Substitutions in an antibody Fv directed at exodeoxyribonuclease VIII

The target is exodeoxyribonuclease VIII from Salmonella enterica, represented by this sequence: MDTEKTKSLDTGTAFHCRVLEPEEFSKRFIIAPEFNRRTSAGKEEEKTFLEECARTGITVLTAEEGRKIEFMYQSVMALTECIAGEVDQ

The starting Fv, with its heavy and light chains each numbered sequentially, is: VH: QVQLVQSGAEVKKPGASVKVSCKASGYISPEAYIHWVRQAPGQGLEWMGYIFIDTGTTKYAPRLQDRVTMTRDTSTSTVYMELSSLRSEDTAVYYCARGDKYGLDYWGQGTTVTVSS VL: DVVMTQSPLSLPVTLGQPASISCKSSQSLLTDKDLNALNWFQQRPGQSPRRLIYEASNRASGVPDRFSGSGSGTDFTLKISRVEAEDVGVYYCMQSLETPLTFGQGTRLEIK

Predicted starting complex, target first:
């Protein structure tokens, strides 16, 4: 069993990639939808999604991790815009 | 704001194929399941299957699985539904709809496909 | 496949009066004690379906509070407390428990 794929994702690493290399982010990471594990339809969706991600080797982020990364990304972009506005007076 | 915009109406002869597009706008595209549902004139709704845009993973309704193919283009956030070996009973409005964990939440405007001799 | 049966299929209603639509499933949609895999949609004339209710009783965003859903297991009800002219259309229930997803036949609501 390859344990490197099961290591905890460093949210900081994924966030760093999102900010600095957005095209690379979309190649390395995928954000999973929220699955309904209480229905057979939702269980099947999760199973097929994870099997395809394992086949292609892409790193899966949960919906919660994706929202956290996007929130941090928007915060950085808002701060950068504020600094640029001050310089361009 | 999520919007699903479908391609225009089609008229086909029996035995032909039709390919309908559904383009997602707003932020739903790479991580969304897109379902296809059709509605024959004066009839109810029939689920045809889904595709997950990002991986291309599909599931088809057993009744249609021999004739339906769904594909996607991740660069344009567009999914396609192709139905082959068309019959007159395939005349319907074809909808794409975004799936969430509870069901179907946003629907495209629909694409009318008419199959007539 | 789970069969969804609606009644009535045609529902003429006087403006301002309540309306009630029944949906029955051929098997239980209860996923555990609290949650049912049942949705309600509205299709106004010439428009796409719009989600009204998910998990049997939760209103979707932007849906007026005159719409309510209830029921559990195999028997479900959509109610409109006071019908307005804009409520004209066809109403569908749908189960999301298992594929293929299946719909009721539709209930056409009309103002008499």
């Amino acid at each position: 069993m390859d344990t490197e794929k099961t290591k905890s994702l460093d949210t900081g690493t994924a966030f760093h990639c999102r900010v600095l290399e957005p095209e690379e982010f979309s190649k390395r990471f995928i954000i999973a939808p929220e699955f309904n594990r209480r229905t057979s339809a939702g269980k099947e969706e999760e199973k097929t999604f994870l099997e395809e991600c394992a086949r292609t080797g892409i790193t899966v982020l949960t919906a919660e991790e994706g929202r956290k990364i996007e929130f941090m990304y928007q915060s950085v972009m808002a701060l950068t815009e504020c600094i640029a506005g001050e310089v361009d007076q | 704001q999520v919007q699903l915009v479908q391609s225009g109406a089609e008229v086909k002869k029996p035995g032909a194929s039709v390919k309908v597009s559904c383009k997602a706008s707003g932020y739903i595209s790479p991580e969304a399941y897109i379902h296809w549902v059709r509605q024959a004139p004066g009839q109810g709704l029939e689920w045809m299957g889904y595709i997950f845009i990002d991986t291309g993973t599909t599931k088809y309704a057993p009744r249609l699985q021999d004739r339906v193919t769904m594909t996607r283009d991740t660069s344009t956030s567009t999914v396609y539904m192709e139905l082959s070996s068309l019959r007159s009973e395939d005349t319907a409005v074809y909808y794409c709809a975004r799936g969430d964990k509870y069901g179907l939440d946003y629907w495209g405007q629909g694409t009318t496909v008419t199959v007539s001799s | 496949d789970v069969v969804m049966t609606q009644s009535p299929l045609s529902l003429p209603v006087t403006l301002g009066q309540p309306a009630s639509i029944s949906c029955k499933s051929s098997q239980s949609l209860l996923t555990d004690k609290d949650l049912n895999a049942l949705n309600w949609f509205q299709q106004r004339p010439g428009q796409s379906p719009r989600r009204l209710i998910y998990e049997a009783s939760n209103r979707a965003s932007g849906v007026p509070d005159r719409f309510s859903g209830s029921g559990s297991g195999t028997d479900f009800t959509l109610k409109i407390s006071r019908v307005e002219a804009e409520d004209v259309g066809v109403y569908y229930c749908m189960q999301s428990l298992e594929t293929p997803l299946t719909f009721g036949q539709g209930t056409r609501l009309e103002i008499k």

All structures and binding outcomes described here are computational predictions, and none has been measured experimentally.

The first variant carries heavy I28N and P30L, and its predicted binding outcome, relative to the starting design, is a gain. Neither CDR-H1 position touches the target steadily before or after, but nearby heavy E31 now rests against target I31. The effect may therefore be indirect, perhaps because removing a proline lets the loop settle differently, although the two substitutions cannot be separated. Both are kept in the baseline, the best design so far.

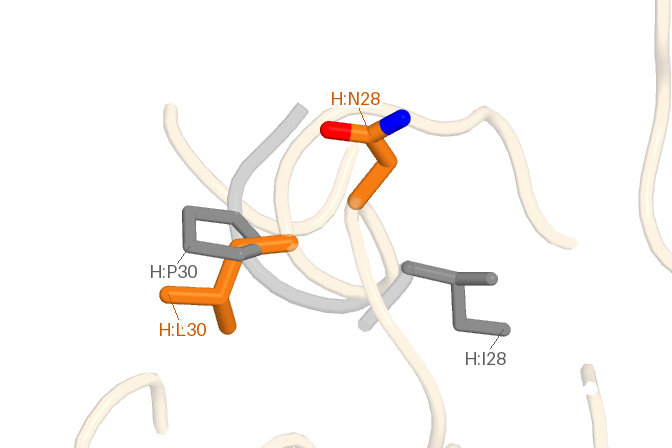
Heavy P30L and I28N are shown with old side chains in gray and new ones in orange; target residues, blue in close-ups, are too distant to appear here. In every panel, a dashed line is a polar contact in that particular model; the text follows the consensus of the predictions, so the two can differ.

After heavy Y27I, F52Y and Y102E with light L97I, the binder is predicted to hold the target far more loosely than the baseline does. In the baseline, heavy F52 lies against target P33 and F49, while light L97 meets target T39 and forms backbone hydrogen bonds with target S40 and A41. The variant cannot be placed reliably, so its contacts are unknown. An added hydroxyl may suit the nonpolar surroundings of heavy 52 poorly, but any of the four substitutions could contribute.

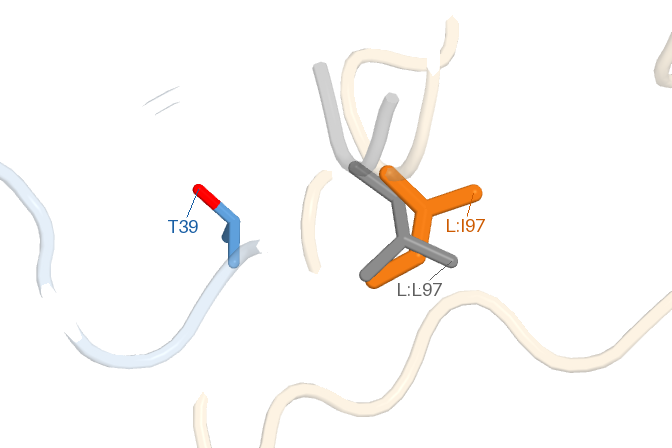
Light L97I is shown on the baseline's pose beside target T39.

The modelled reading of heavy E31M and T57S with light L35E and L97Q is probably no real difference in affinity. Heavy M31 loses the contact with target I31, light E35 only grazes target R38, and heavy 57 stays at the margin. Light Q97 gives up the packing against target T39 but keeps the backbone-to-backbone bonds to target S40 and A41, which suggests that these bonds do not require leucine. The baseline is unchanged.

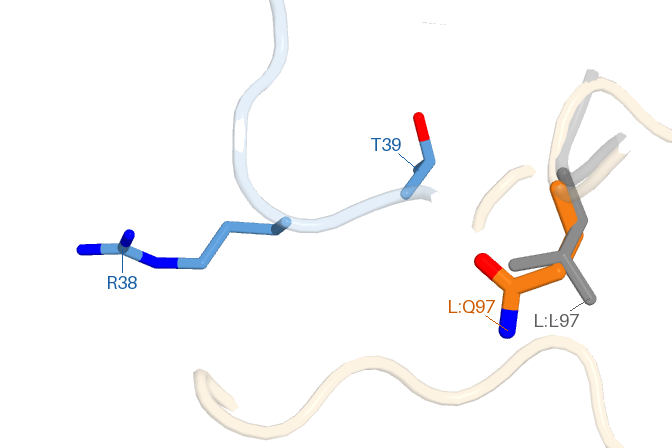
Light L97Q is shown with target R38 and T39.

What heavy D54A is predicted to do to binding is strengthen it. Both aspartate and alanine at this CDR-H2 position sit against target I30. The likely benefit is the removal of a charge from beside a hydrophobic side chain, where a carboxylate sheds water without finding a polar partner. The substitution joins the baseline.

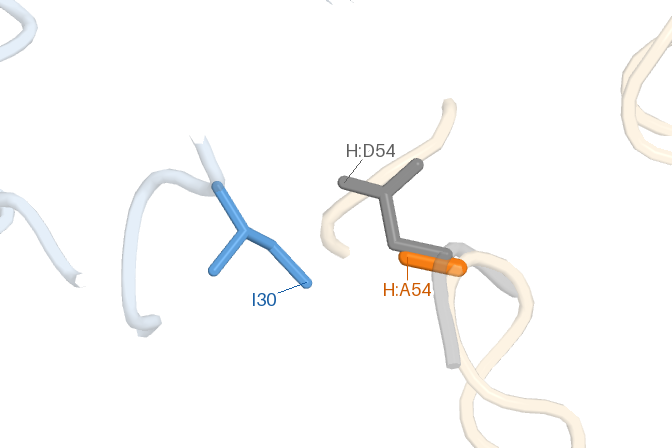
Heavy D54A is shown with target I30.

Heavy Y50S and K101H, in CDR-H2 and CDR-H3, strongly disfavor predicted binding. Heavy Y50 ordinarily leans on target E45, and heavy K101 lies along target F35 and N36, with a hydrogen bond from its backbone to the latter. No dependable complex emerges for the variant. Both replacements shorten the side chain and may withdraw useful packing, and neither is kept.

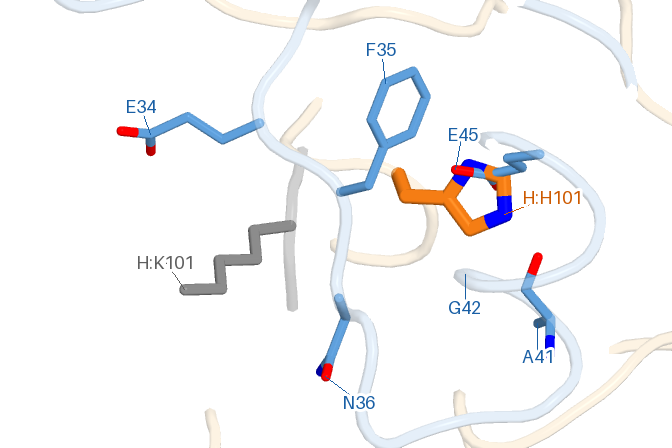
Heavy K101H is shown on the baseline's pose among target E34, F35, N36 and E45.

For heavy Y50R with light T31Y, the prediction is impaired binding. Heavy R50 adds a salt bridge to target E45, and light Y31 extends from target R38 to T39 and N36, hydrogen bonding with the last. Meanwhile, heavy Y33 loses target F35, and light L97 loses one hydrogen bond to target S40. The new contacts apparently fail to repay these losses or the cost of burying polar groups, and the baseline stands.

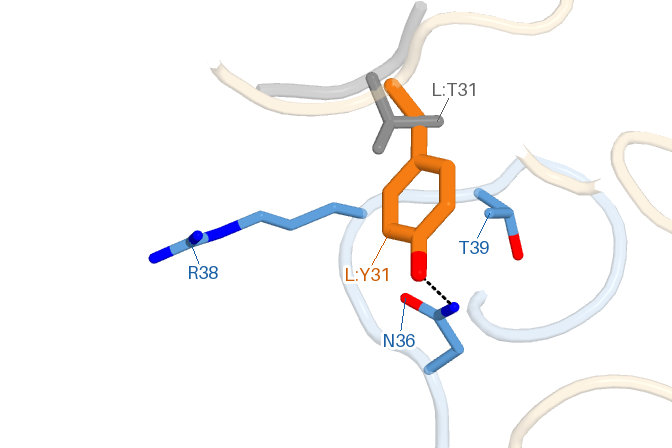
Light T31Y is shown with target N36, R38 and T39.

The computed binding outcome for light E98N and T99L, compared with the baseline, is a loss. In CDR-L3, position 98 still only brushes target S40 and A41, while L99 makes firmer contact with target A41 than threonine did. Neighboring light L97 again loses a hydrogen bond to target S40, so a small disturbance of the loop is a plausible cause. The pair is not retained.

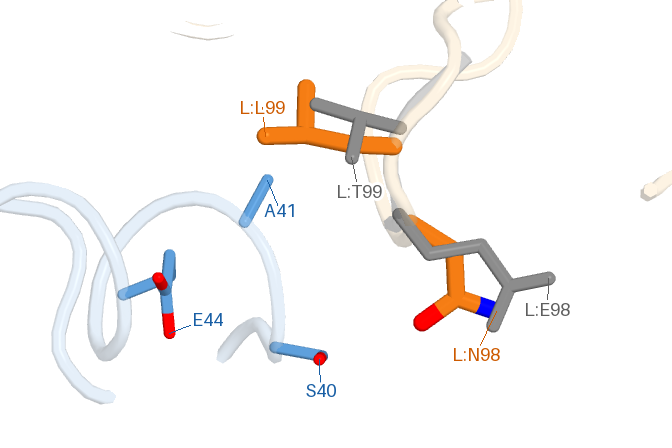
Light T99L and E98N are shown with target S40, A41 and E44.

With heavy T55K and K101Q, the binder is expected to grip the target much less tightly than the baseline does. Heavy T55 adjoins target E52, where a lysine might seem complementary, but the variant has no trustworthy pose in which to look for a salt bridge. Disturbing the contacts of heavy K101 with target F35 and N36 is one possible cause of the loss.

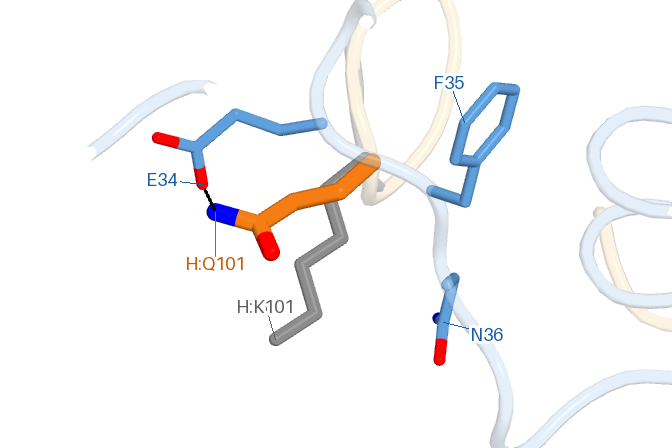
Heavy K101Q is shown with target E34, F35 and N36.

Heavy E31F reads, in the prediction, as a probable large loss of affinity. The glutamate rests on target I31, and with phenylalanine the binder's placement becomes uncertain. Since methionine was tolerated here in an earlier combination, the difficulty is more likely the bulk and rigidity of the ring than the missing charge. The baseline keeps heavy E31.

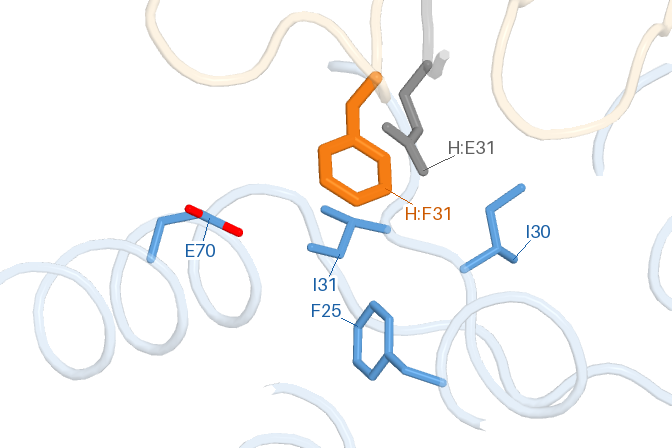
Heavy E31F is shown with target F25, I30, I31 and E70.

The effect of heavy K101W with light L35E on modelled binding is to weaken it greatly. Heavy K101 lies against target F35 and N36, whereas light L35 scarcely reaches target R38; the new contacts cannot be assigned. Light L35E has already appeared in a neutral variant, so suspicion falls mainly on the tryptophan, which may not fit where a slender lysine does. Neither is carried forward.

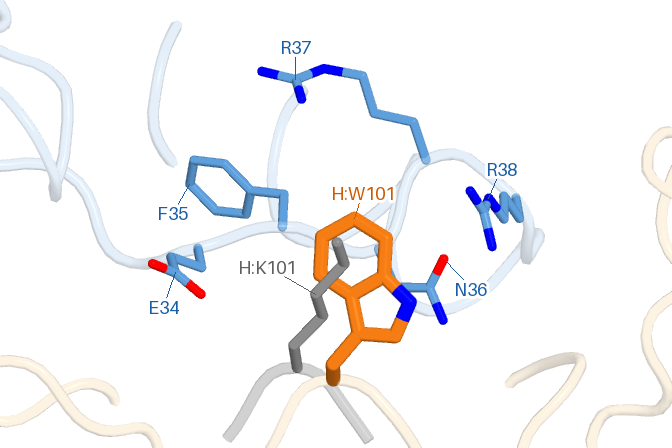
Heavy K101W is shown with the target segment from E34 to R38.

Heavy Y27K, T55E and T57R together with light D32Q weigh heavily against predicted binding. In the baseline, heavy Y27 touches target E70, heavy T57 is peripheral, and light D32 forms a salt bridge with target R38. The substitutions remove that acidic partner and would put heavy E55 near the like charge of target E52. Either could hurt, but without a reliable pose the cause remains open. The baseline is retained.

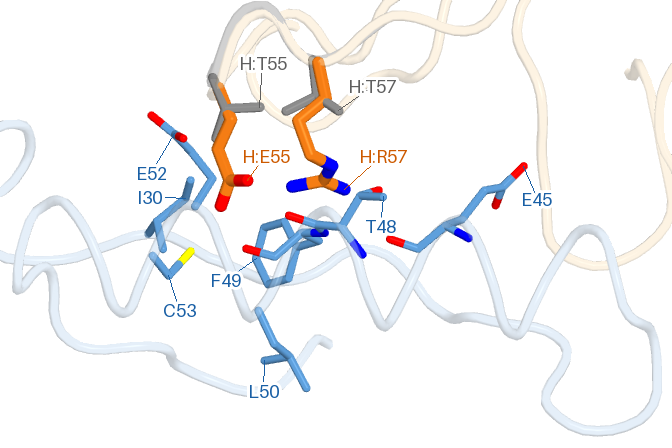
Heavy T55E and T57R are shown on the baseline's pose near target T48, F49 and E52.

For heavy E31N and T55F with light L35Q and E98Q, the computed result is improved binding. Where threonine met only target E52, heavy F55 spreads across target I30, F49, E52 and C53, and heavy F52 takes over from heavy A54 against target I30. Heavy N31 trades packing on target I31 for a hydrogen bond to its backbone, and both light positions remain marginal. Covering a largely hydrophobic patch with an aromatic ring is the most plausible explanation, though it is not tested alone. All four substitutions enter the baseline.

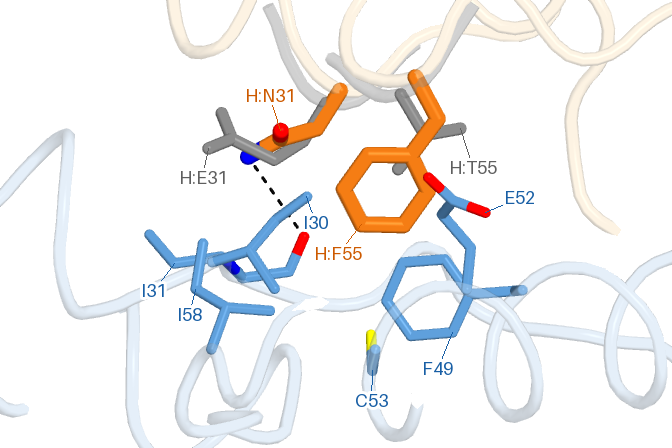
Heavy T55F and E31N are shown with target I30, I31, F49, E52 and C53.

Against this baseline, the predicted outcome for heavy Y33F and A54S is essentially unchanged binding. Heavy F33 keeps the ring contacts with target P33, F35 and E45 but cannot hydrogen bond to the E45 backbone, suggesting that the ring matters more than the hydroxyl. Heavy S54, small and uncharged like alanine, only skims target I30. Neither is adopted.

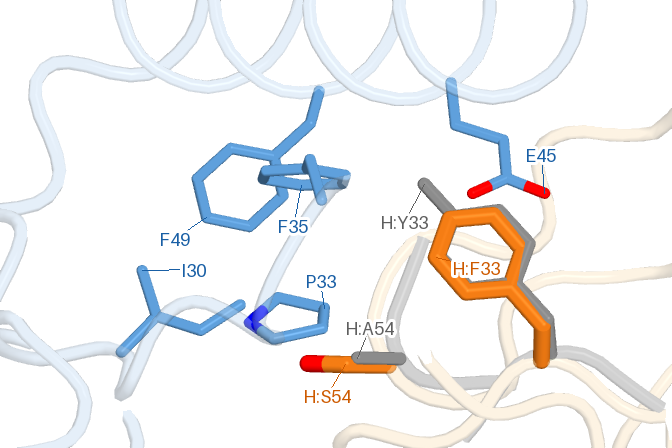
Heavy Y33F and A54S are shown with target I30, P33, F35 and E45.

After heavy F55I, G99R and D105A with light D32K, the modelled binder holds on about as tightly as the baseline. Heavy I55 keeps target F49 and E52 but loses I30 and C53, and light K32 replaces a salt bridge with a like charge beside target R38. In return, heavy R99 reaches the target as glycine did not, pairing with target E45 and bonding to the backbone of target E34. Heavy 105 makes no steady contact either way. Gains and losses may cancel, and the baseline stays.

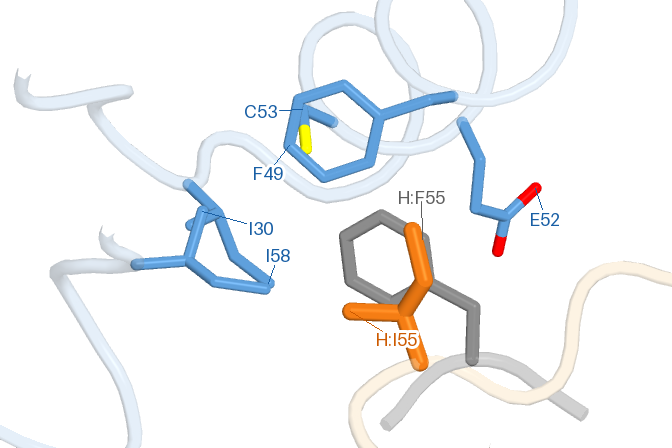
Heavy F55I is shown with target I30, F49, E52 and C53.

The computed reading of heavy N31E and light Q98E, both returns to starting residues, is probably a gain in affinity. Heavy E31 preserves the hydrogen bond to the backbone of target I31 and adds packing against target I30 and I31, while light E98 remains at the edge of target S40 and A41. Heavy T57 also settles against target T48. The longer reach of heavy E31 may explain the gain, though a contribution from light E98 cannot be excluded. Both pass into the baseline.

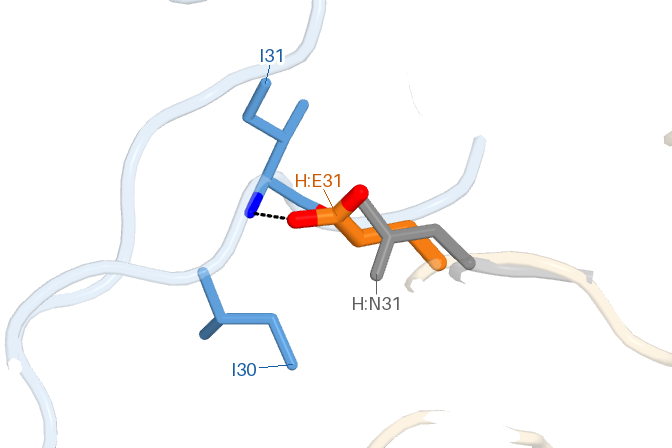
Heavy N31E is shown with target I30 and I31.

What heavy F52W and K59N do to predicted binding is weaken it sharply. Heavy W52 keeps target P33 and F49 but exchanges I30 for F35, which heavy Y33 no longer touches. Heavy N59 loses both the packing and the salt bridge with target E44. Crowding by the larger ring and loss of the charge pair are both credible causes, and the variant is set aside.

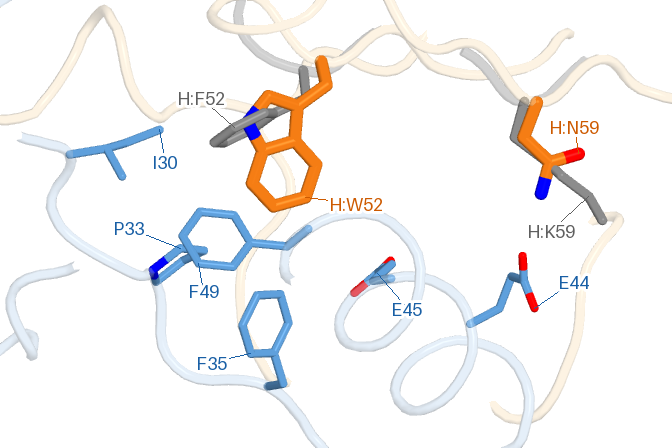
Heavy F52W and K59N are shown with target I30, P33, F35, E44 and F49.

Heavy Y27N, F52K, F55Q and K101N are predicted to disfavor binding severely. In the baseline, heavy Y27 contacts target I31 and E70 and bonds to the backbone of target G66 and R67, the two phenylalanines cover target I30 and F49, and heavy K101 follows target E34 to N36. The variant has no credible placement, as might be expected when three aromatic contact residues become polar or charged at once. None is kept.

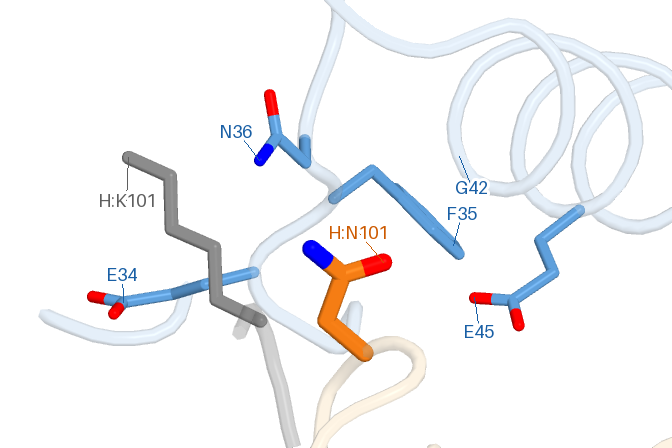
Heavy K101N is shown on the baseline's pose with target E34, F35, N36 and E45.

The best design overall carries heavy I28N, P30L, D54A and T55F and light L35Q. It has a confidently modelled interface and is predicted to bind far better than the start. Its sequence is: VH: QVQLVQSGAEVKKPGASVKVSCKASGYNSLEAYIHWVRQAPGQGLEWMGYIFIAFGTTKYAPRLQDRVTMTRDTSTSTVYMELSSLRSEDTAVYYCARGDKYGLDYWGQGTTVTVSS VL: DVVMTQSPLSLPVTLGQPASISCKSSQSLLTDKDQNALNWFQQRPGQSPRRLIYEASNRASGVPDRFSGSGSGTDFTLKISRVEAEDVGVYYCMQSLETPLTFGQGTRLEIK

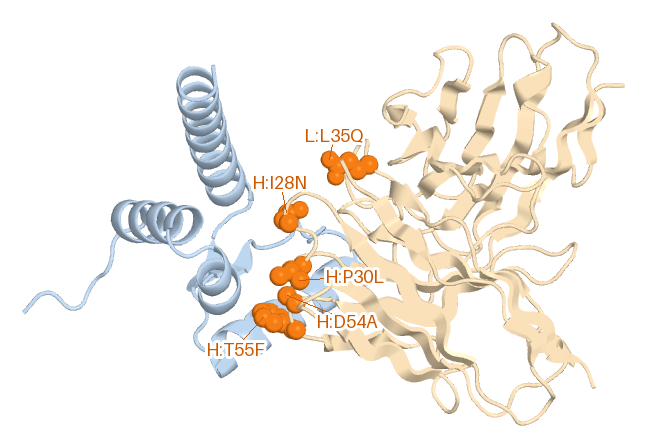
The whole final complex is shown with the target in pale blue, the binder in pale orange and the side chains that differ from the start as orange spheres.

The predictions favor a binder that covers the hydrophobic surface around target I30, P33 and F49 with phenylalanines at heavy 52 and 55, a small uncharged residue at heavy 54, and an aromatic ring at heavy 33. Heavy Y27 and E31 extend this surface to target I31. Around it, the favored design sets heavy Y50 against target E45, pairs heavy K59 with target E44 and light D32 with target R38, and lays heavy K101 along target E34 to N36. The backbone of light 97 holds target S40 and A41.

The predictions argue most directly against aspartate at heavy 54 and phenylalanine at heavy 31, each compared through a single substitution. Replacing heavy F52 or K101 also looks risky, since every variant that does so fares far worse, although always alongside other substitutions. Added contacts at the rim appear to offer little when existing packing and backbone hydrogen bonds are lost in exchange.